The target is a death-on-curing family toxin of a type II toxin-antitoxin system from Methanoregula sp.

Target sequence: MSDLSVERVVVIHNDIIEEYGGERGVRDLATIENLIYYRLDCKGTIFYKASIVLHSICTEHPFIDGNKRTAFVVADNLLKDGGYCIQTSNDEVVKFMLEVAQYTHTIASVEKWIKENAFLQTA

Starting nanobody, numbered sequentially along the chain: QVQLQESGGGLVQPGGSLRLSCAASGSISSGDMVGWYRQAPGKQREPVAISSPGGKTSYAEPVKGRFTISRDNAQNKVYLQMNSLKPEDTAVYYCWLLGSTGSTGSWGQGTQVTVSS

Modelled complex:
């Protein structure tokens, strides 16, 4: 099991709302639980698992607000557990997350984008 | 599944250099992520150097400036040039290739690098 937990995801969401505004809250806890306990219990690299996280939170909307930002930050946190991070401009992140939210990406295309923008985490 | 075989490890004195090679049984494309990991005794396997799709490279902080990853896609080879070697670089070094999305990637069997006087 990864270090990512339901509690950690909710804490990240709360922090996002506190910093950027919007309504705090979990709309669909079961989506978060299924993601953590079942969908991430799979074979695959950290890049694949991050793509599942990013895509699921962004498109299934388990939170009232902040799903795009929460999806990105949770995925980046999972990559950091593996020694990686996403490194690209804020404008590119916003553009990509809007595309994902509009259902124009699959888990596979998200993984490709993550791999293209992955760097080893520096100290 | 692509098979990977490392070579070029060995015993070297501190300050010395080694060049690791990794031969792939299949094609390496520009869209593949390739890299080197290492595992020191009693530690978890850690990434050392990666070459991302699009030609970007990045390095773990302890090796930055001393190690250089390169690849020769025409010959299906990946290299790690290791300069200014230190005792803390002692580890088994693994070649790694991640091609298709959703894959687990492919690992080599590893090559031992020992830096000791």
């Amino acid at each position: 099991m990864s270090d990512l937990s339901v509690e950690r995801v909710v804490v990240i969401h709360n922090d996002i709302i506190e910093e950027y505004g919007g309504e705090r809250g979990v709309r669909d806890l079961a989506t978060i639980e299924n993601l953590i306990y079942y969908r991430l219990d799979c074979k695959g690299t950290i890049f694949y698992k991050a793509s599942i996280v990013l895509h699921s939170i962004c498109t299934e909307h388990p939170f009232i607000d902040g799903n795009k930002r929460t999806a990105f930050v949770v995925a980046d946190n999972l990559l950091k557990d593996g020694g990686y991070c996403i490194q690209t401009s804020n404008d590119e992140v916003v553009k990509f997350m809007l595309e994902v939210a509009q259902y124009t990406h699959t888990i596979a295309s998200v993984e490709k984008w993550i791999k293209e923008n992955a760097f080893l985490q520096t100290a | 599944q692509v098979q990977l075989q490392e070579s070029g490890g060995g015993l070297v004195q501190p300050g010395g250099s080694l060049r690791l090679s990794c031969a792939a049984s299949g094609s390496i494309s520009s869209g593949d992520m390739v890299g080197w990991y290492r595992q020191a005794p009693g530690k978890q396997r850690e990434p050392v150097a990666i070459s991302s799709p699009g030609g970007k490279t990045s390095y773990a902080e302890p090796v930055k400036g001393r190690f250089t990853i390169s690849r020769d896609n025409a010959q299906n080879k990946v290299y790690l040039q290791m300069n200014s070697l230190k005792p803390e670089d002692t580890a088994v070094y693994y070649c790694w290739l991640l091609g298709s999305t959703g894959s687990t990637g492919s690992w080599g069997q590893g090559t031992q690098v020992t830096v000791s006087s």

All structures and effects on binding described here are computed predictions, not measurements.

The first candidate makes the substitutions S58P/L98V in the nanobody. Ser58, in CDR2, lies against target Phe119 and Leu120 and hydrogen-bonds to the Leu120 backbone, while Leu98, in CDR3, rests on target Thr45, Phe47 and Lys115. The pair scores far below the starting sequence, which remains the working design. No reliable complex is predicted. Proline cannot donate a hydrogen bond and may disrupt the link to the target strand, though the valine could also contribute.

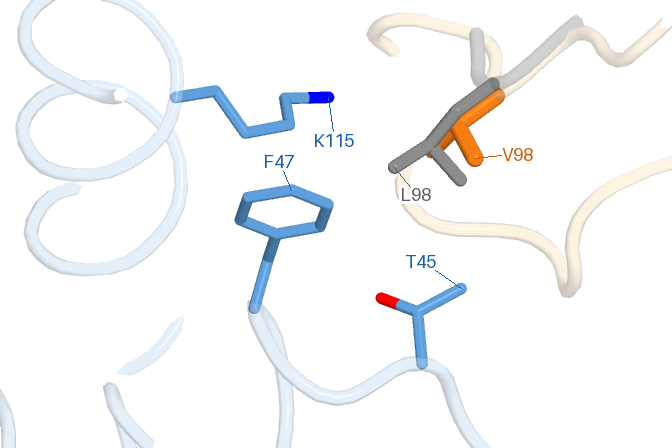
L98V laid onto the earlier pose near target Thr45, Phe47 and Lys115, with the old side chain gray, the new one orange and target residues blue. Throughout, dashed lines are the polar contacts of just the one model drawn; the text goes by what most predictions agree on, which may be fewer bonds.

L98A alone shortens the same leucine to a methyl group. Predicted affinity is essentially unchanged, and the working design keeps leucine. Alanine only grazes target Thr45 and Lys115 and no longer reaches Phe47, which suggests that the leucine's packing contributes little.

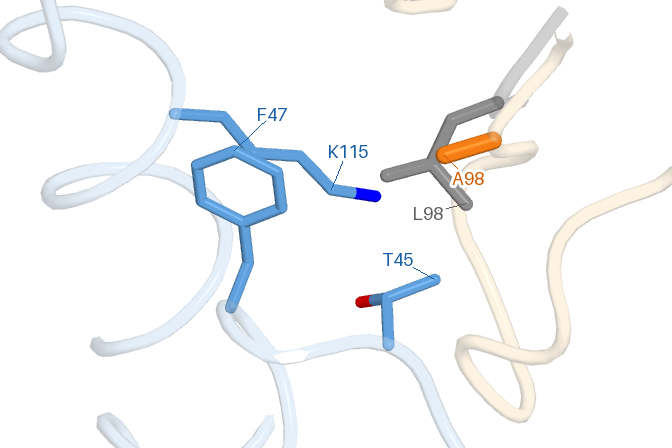
L98A with target Thr45, Phe47 and Lys115.

Y59R/S103H alters two lightly engaged binder residues: Tyr59 in CDR2 brushes target Leu120, and Ser103 in CDR3 skims target Gly44 and Thr45. This candidate outperforms the working design in silico and replaces it. Arg59 stays peripheral, but His103 makes a backbone-to-backbone hydrogen bond with target Thr45, packs against Tyr48 and hydrogen-bonds to Glu111. The binder's Gly102 backbone switches from Glu111 to Lys115, which its Ser100 backbone now also bonds to, while its Met33 and Thr101 lose packing on Lys115 and Ala108, respectively. Histidine is the likelier source of the gain, since its polar ring suits neighbouring aromatic and acidic residues, but the substitutions are not tested separately.

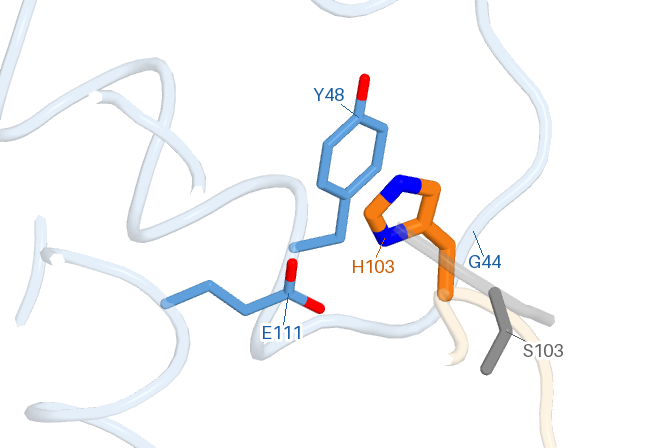
S103H with target Gly44, Tyr48 and Glu111.

H103T puts a small, branched alcohol in place of the histidine that contacts target Thr45, Tyr48 and Glu111. It ranks worse, so histidine stays. Threonine preserves the Thr45 backbone bond and the Tyr48 packing but makes no bond to Glu111, and the binder's Gly102 releases Lys115. These polar losses plausibly outweigh the return of binder Met33 to Lys115.

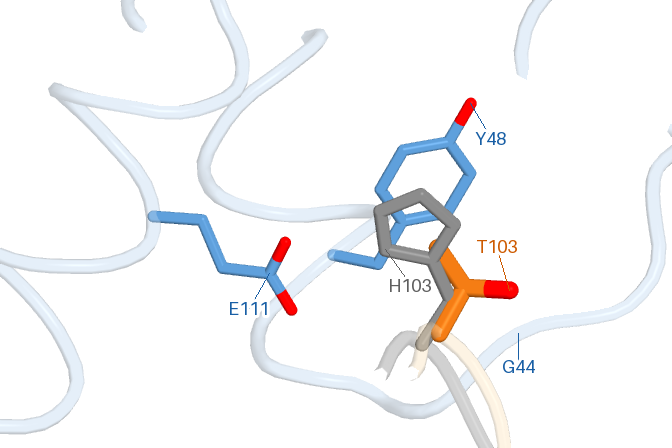
H103T with target Gly44, Tyr48 and Glu111.

In I50R/S100Y/G102S, the CDR2 isoleucine being replaced packs against target Tyr84 and Leu120, and both CDR3 residues hydrogen-bond through their backbones to target Lys115. Predicted affinity is much lower, and the candidate is set aside. It has no dependable binding pose. Forcing a charged arginine into a hydrophobic contact is a plausible cause, although the loop changes cannot be excluded.

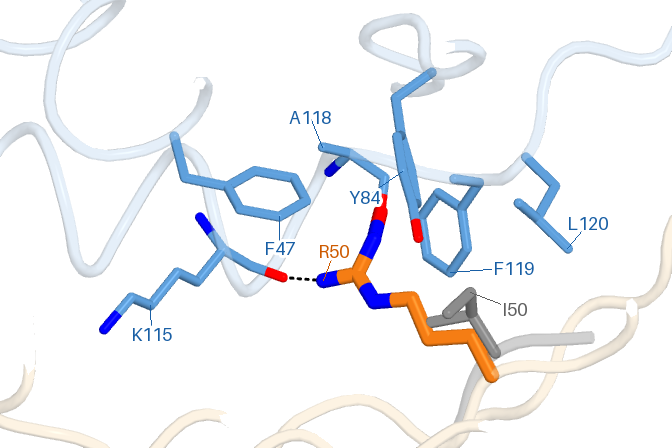
I50R with target Phe47, Tyr84, Lys115, Ala118, Phe119 and Leu120.

H103W offers a larger ring where the binder's histidine meets target Thr45, Tyr48 and Glu111. The result scores far below the working design and is dropped. The model finds no convincing placement for the nanobody. Tryptophan can also donate a hydrogen bond, but its indole may be too bulky to fit with the required geometry.

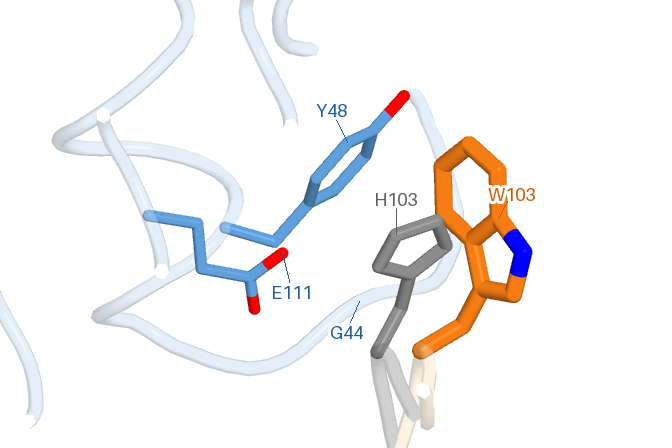
H103W with target Gly44, Tyr48 and Glu111.

T101H changes a CDR3 threonine that has only a glancing contact with target Lys115. The candidate ranks level with the working design and is not adopted. Histidine makes the same marginal contact, so this side chain probably has little part in recognition.

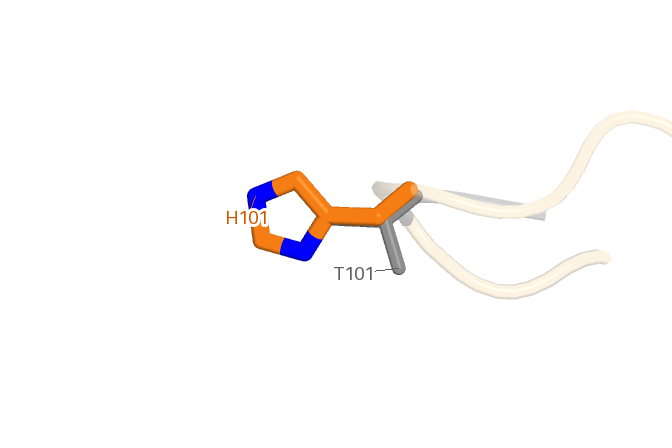
Close-up of T101H, with no target residue near enough to be drawn.

S29D/S52N/H103S touches all three binding loops. Ser29 in CDR1 has no consistent partner, Ser52 in CDR2 hydrogen-bonds to the backbone of target Ala118, and His103 engages target Thr45, Tyr48 and Glu111. Predicted affinity stays about the same, leaving the working design in place. Asp29 finds no steady contact either, while Asn52 bonds to the backbones of both Glu116 and Ala118. Ser103 gives up the histidine's interactions, and binder residues 100 and 102 lose their bonds to Lys115. A gain from the longer amide at 52 may be offsetting a loss in CDR3.

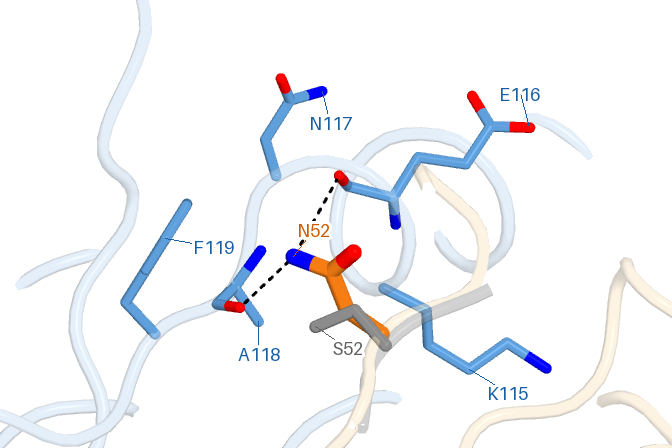
S52N with target Lys115, Glu116, Asn117, Ala118 and Phe119.

S52L/P53Y/L98F introduces larger, mostly hydrophobic side chains into the binder. Ser52 bonds to the target's Ala118 backbone, Pro53 sits against Lys115 and Glu116, and Leu98 covers Thr45, Phe47 and Lys115. The combination underperforms badly in silico and is discarded. No trustworthy pose emerges. Leucine cannot supply serine's side-chain hydrogen bond, and either aromatic ring might crowd the target helix, but the blame cannot be apportioned.

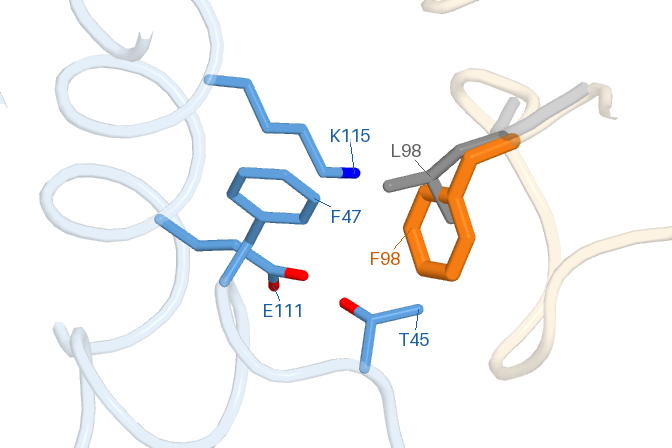
L98F laid onto the earlier pose, with target Thr45, Phe47, Glu111 and Lys115.

R59Y/G102Y/H103L restores the original tyrosine at binder position 59, on the fringe of target Leu120. It also replaces Gly102, whose backbone bonds to target Lys115, and His103, the partner of Thr45, Tyr48 and Glu111. This candidate ranks far worse and goes no further. Its placement on the target is uncertain. Tyr59 was compatible with the starting complex, so suspicion falls on CDR3, where leucine cannot bond to Glu111 and tyrosine adds considerable bulk.

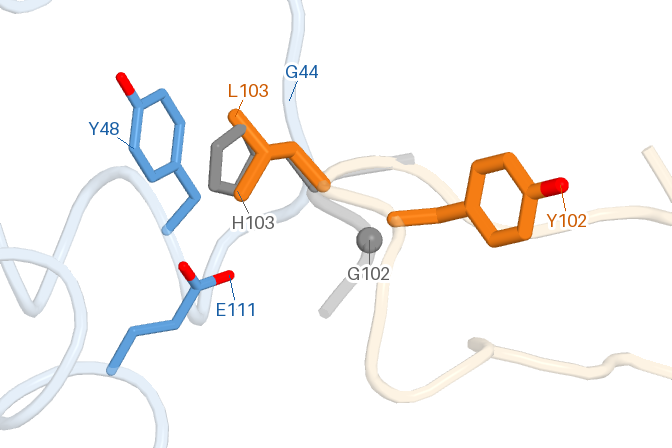
H103L and G102Y laid onto the earlier pose, with target Gly44, Tyr48 and Glu111.

S52Y/S58K/G102S replaces the CDR2 serines that hydrogen-bond to the target backbone at Ala118 and Leu120, along with the glycine bonded to Lys115. Predicted affinity falls far lower, and none of the substitutions is kept. Tyr52 packs against Phe119 and bonds to Leu120 in place of Ala118, while Lys58 retains Phe119 but loses its hydrogen bond. Binder Ile50 and Pro53 lose contact with Leu120 and Lys115, respectively. Since Ser102 preserves the Lys115 bond, the likelier problem is that long side chains upset the close fit of CDR2 along the target strand.

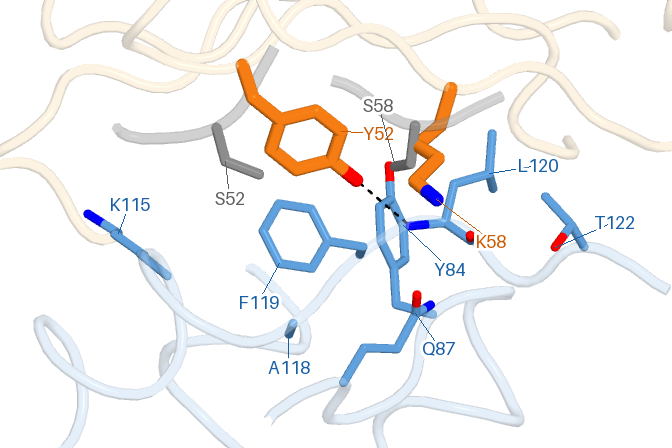
S52Y and S58K with target Tyr84, Gln87, Lys115, Ala118, Phe119, Leu120 and Thr122.

In S58L/S100N/T104N, the outgoing binder residues are Ser58, which meets target Phe119 and the Leu120 backbone, Ser100, whose backbone bonds to Lys115, and Thr104, which leans on Lys43. The candidate scores well below the working design, a large drop, and is rejected. The complex is not predicted with confidence. Leucine may be too large and nonpolar for position 58, though the asparagines could share responsibility.

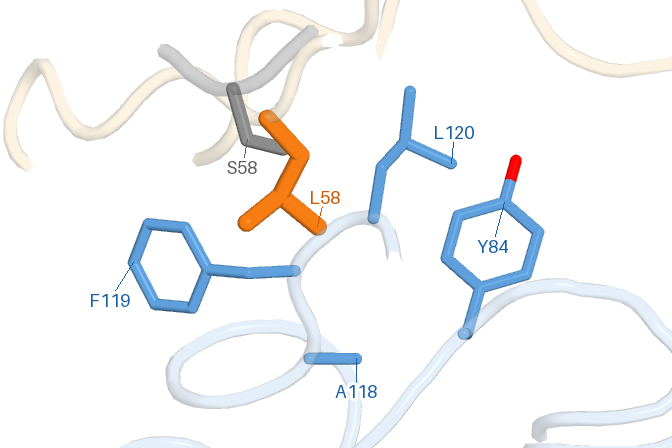
S58L laid onto the earlier pose, with target Tyr84, Ala118, Phe119 and Leu120.

H103M places a flexible, nonpolar chain at the binder position facing target Thr45, Tyr48 and Glu111. It ranks much worse, and histidine is retained. Like threonine, methionine keeps the Thr45 and Tyr48 contacts, while the bonds from position 103 to Glu111 and from binder Gly102 to Lys115 disappear. This again suggests that packing cannot replace histidine's polar interaction, but the contacts do not explain why methionine fares worse than threonine.

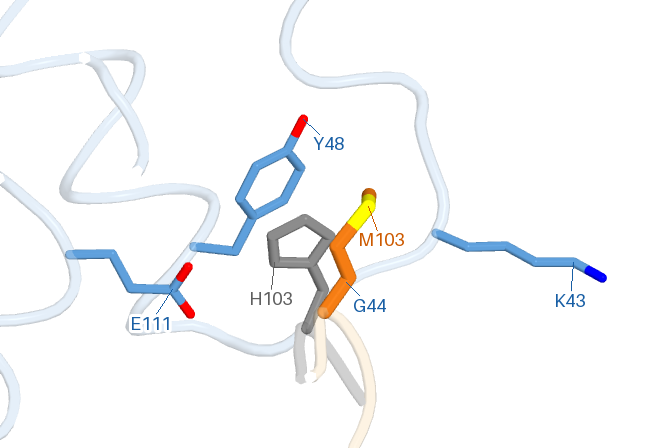
H103M with target Lys43, Gly44, Tyr48 and Glu111.

K56R/L98P/S100A changes the CDR2 lysine lying on target Phe119, the leucine over Thr45, Phe47 and Lys115, and a serine whose backbone bonds to Lys115. It underperforms by a wide margin in silico, so the working design stands. Arg56 keeps Phe119 and adds a bond to the Glu116 backbone, but Pro98 makes only faint contact and Ala100 has no steady partner. Binder His103 loses Tyr48 and Glu111, and Gly102 turns from Lys115 back to Glu111. Because alanine is tolerated at 98, a reshaping of CDR3, perhaps by proline, is a better explanation than lost leucine packing.

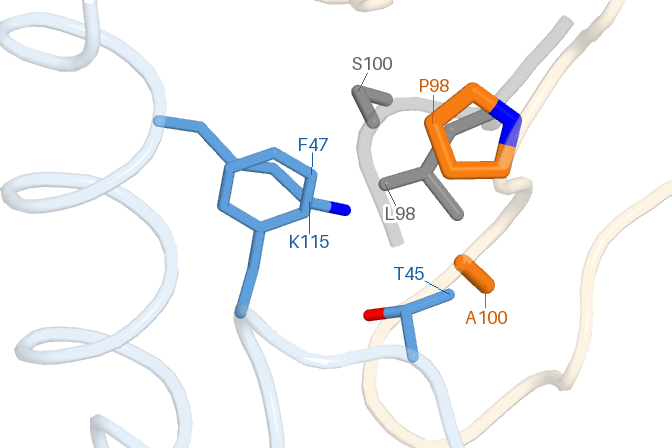
L98P and S100A with target Thr45, Phe47 and Lys115.

S58R/G99D/G102K puts charges at binder Ser58, beside target Phe119 and Leu120, and at the CDR3 glycines whose backbones bond to target Lys115. Predicted affinity is far lower, and the candidate is abandoned. No credible pose remains to inspect. Arginine may crowd the target strand, or the new CDR3 side chains may prevent the loop from approaching Lys115.

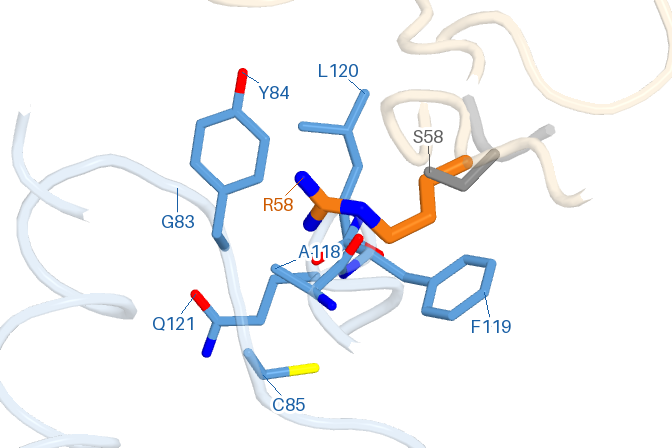
S58R laid onto the earlier pose, with target Gly83, Tyr84, Cys85, Ala118, Phe119, Leu120 and Gln121.

G102T by itself adds a small, branched side chain to a binder residue whose backbone bonds to target Lys115. It scores above the working design and takes its place. The bond persists, and binder Met33 regains its packing on Lys115. That packing also appears in poorer candidates, so the contacts do not fully explain the gain. Threonine may restrict a flexible loop to a useful shape.

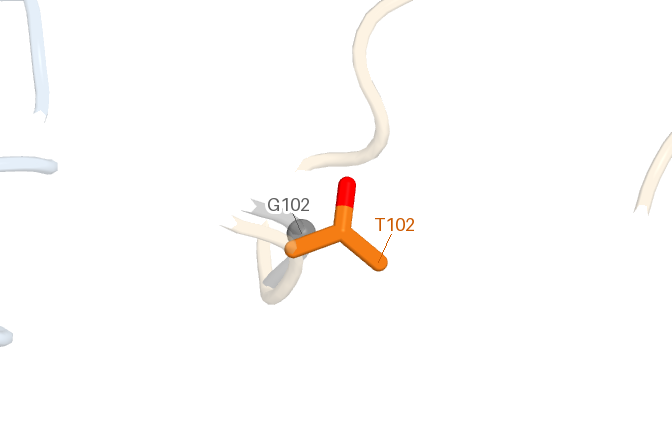
Close-up of G102T, with no target residue near enough to be drawn.

S52N/G54R/L98A replaces the serine bonded to the target's Ala118 backbone, a CDR2 glycine with no regular partner, and the leucine on Thr45, Phe47 and Lys115. Predicted affinity is higher, and this becomes the working design. Asn52 again bonds to the backbones of Glu116 and Ala118, Arg54 lies against Glu116, and binder Ile50 extends its packing to Phe119. Ala98 makes only light contact, and binder Ser100 loses its bond to Lys115. L98A was neutral alone, so the gain probably comes from CDR2, with added hydrogen bonding and a positive charge beside an acidic residue, though the shares of Asn52 and Arg54 are unknown.

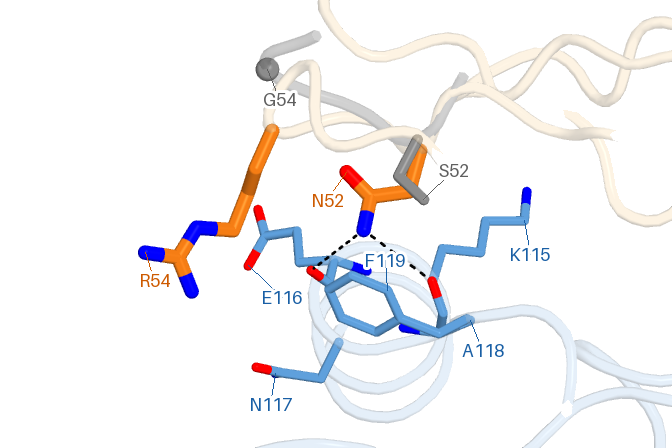
S52N and G54R with target Lys115, Glu116, Asn117, Ala118 and Phe119.

This design is the best overall. It carries S52N/G54R/Y59R/L98A/G102T/S103H, has a confidently predicted interface, and ranks far better than the starting nanobody.

Final sequence: QVQLQESGGGLVQPGGSLRLSCAASGSISSGDMVGWYRQAPGKQREPVAISNPRGKTSRAEPVKGRFTISRDNAQNKVYLQMNSLKPEDTAVYYCWLAGSTTHTGSWGQGTQVTVSS

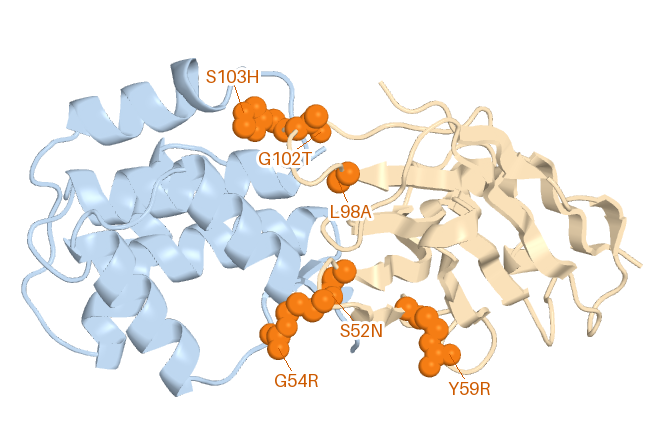
The final complex, with the target pale blue, the binder pale orange and the side chains that differ from the start as orange spheres.

Against this target, the predictions favor a binder that combines hydrophobic packing with well-placed hydrogen bonds. Binder Pro47 and Ile50 cover the surface around target Tyr84 and Leu120, Tyr37 hydrogen-bonds to Tyr84, Lys56 rests on Phe119, and Met33 and Trp96 pack against Phe47. Of these contacts, several are never varied, so their importance is inferred from the structure. Along the target backbone from Glu116 to Leu120, compact polar side chains are preferred: asparagine or serine at binder position 52 and serine at 58. The best design also sets Pro53 and Arg54 against target Glu116.

In CDR3, the predictions favor histidine at 103, where it can both pack against target Tyr48 and bond to Glu111, and threonine over glycine at 102. Gly99 keeps a backbone bond to target Lys115, position 98 needs no more than alanine, and 101 accepts threonine or histidine. Tryptophan, methionine and threonine at 103 are disfavored on their own. On the weaker evidence of combined substitutions, it is also best to avoid a charge at 50, bulky residues at 52 or 58, and proline at 58 or 98.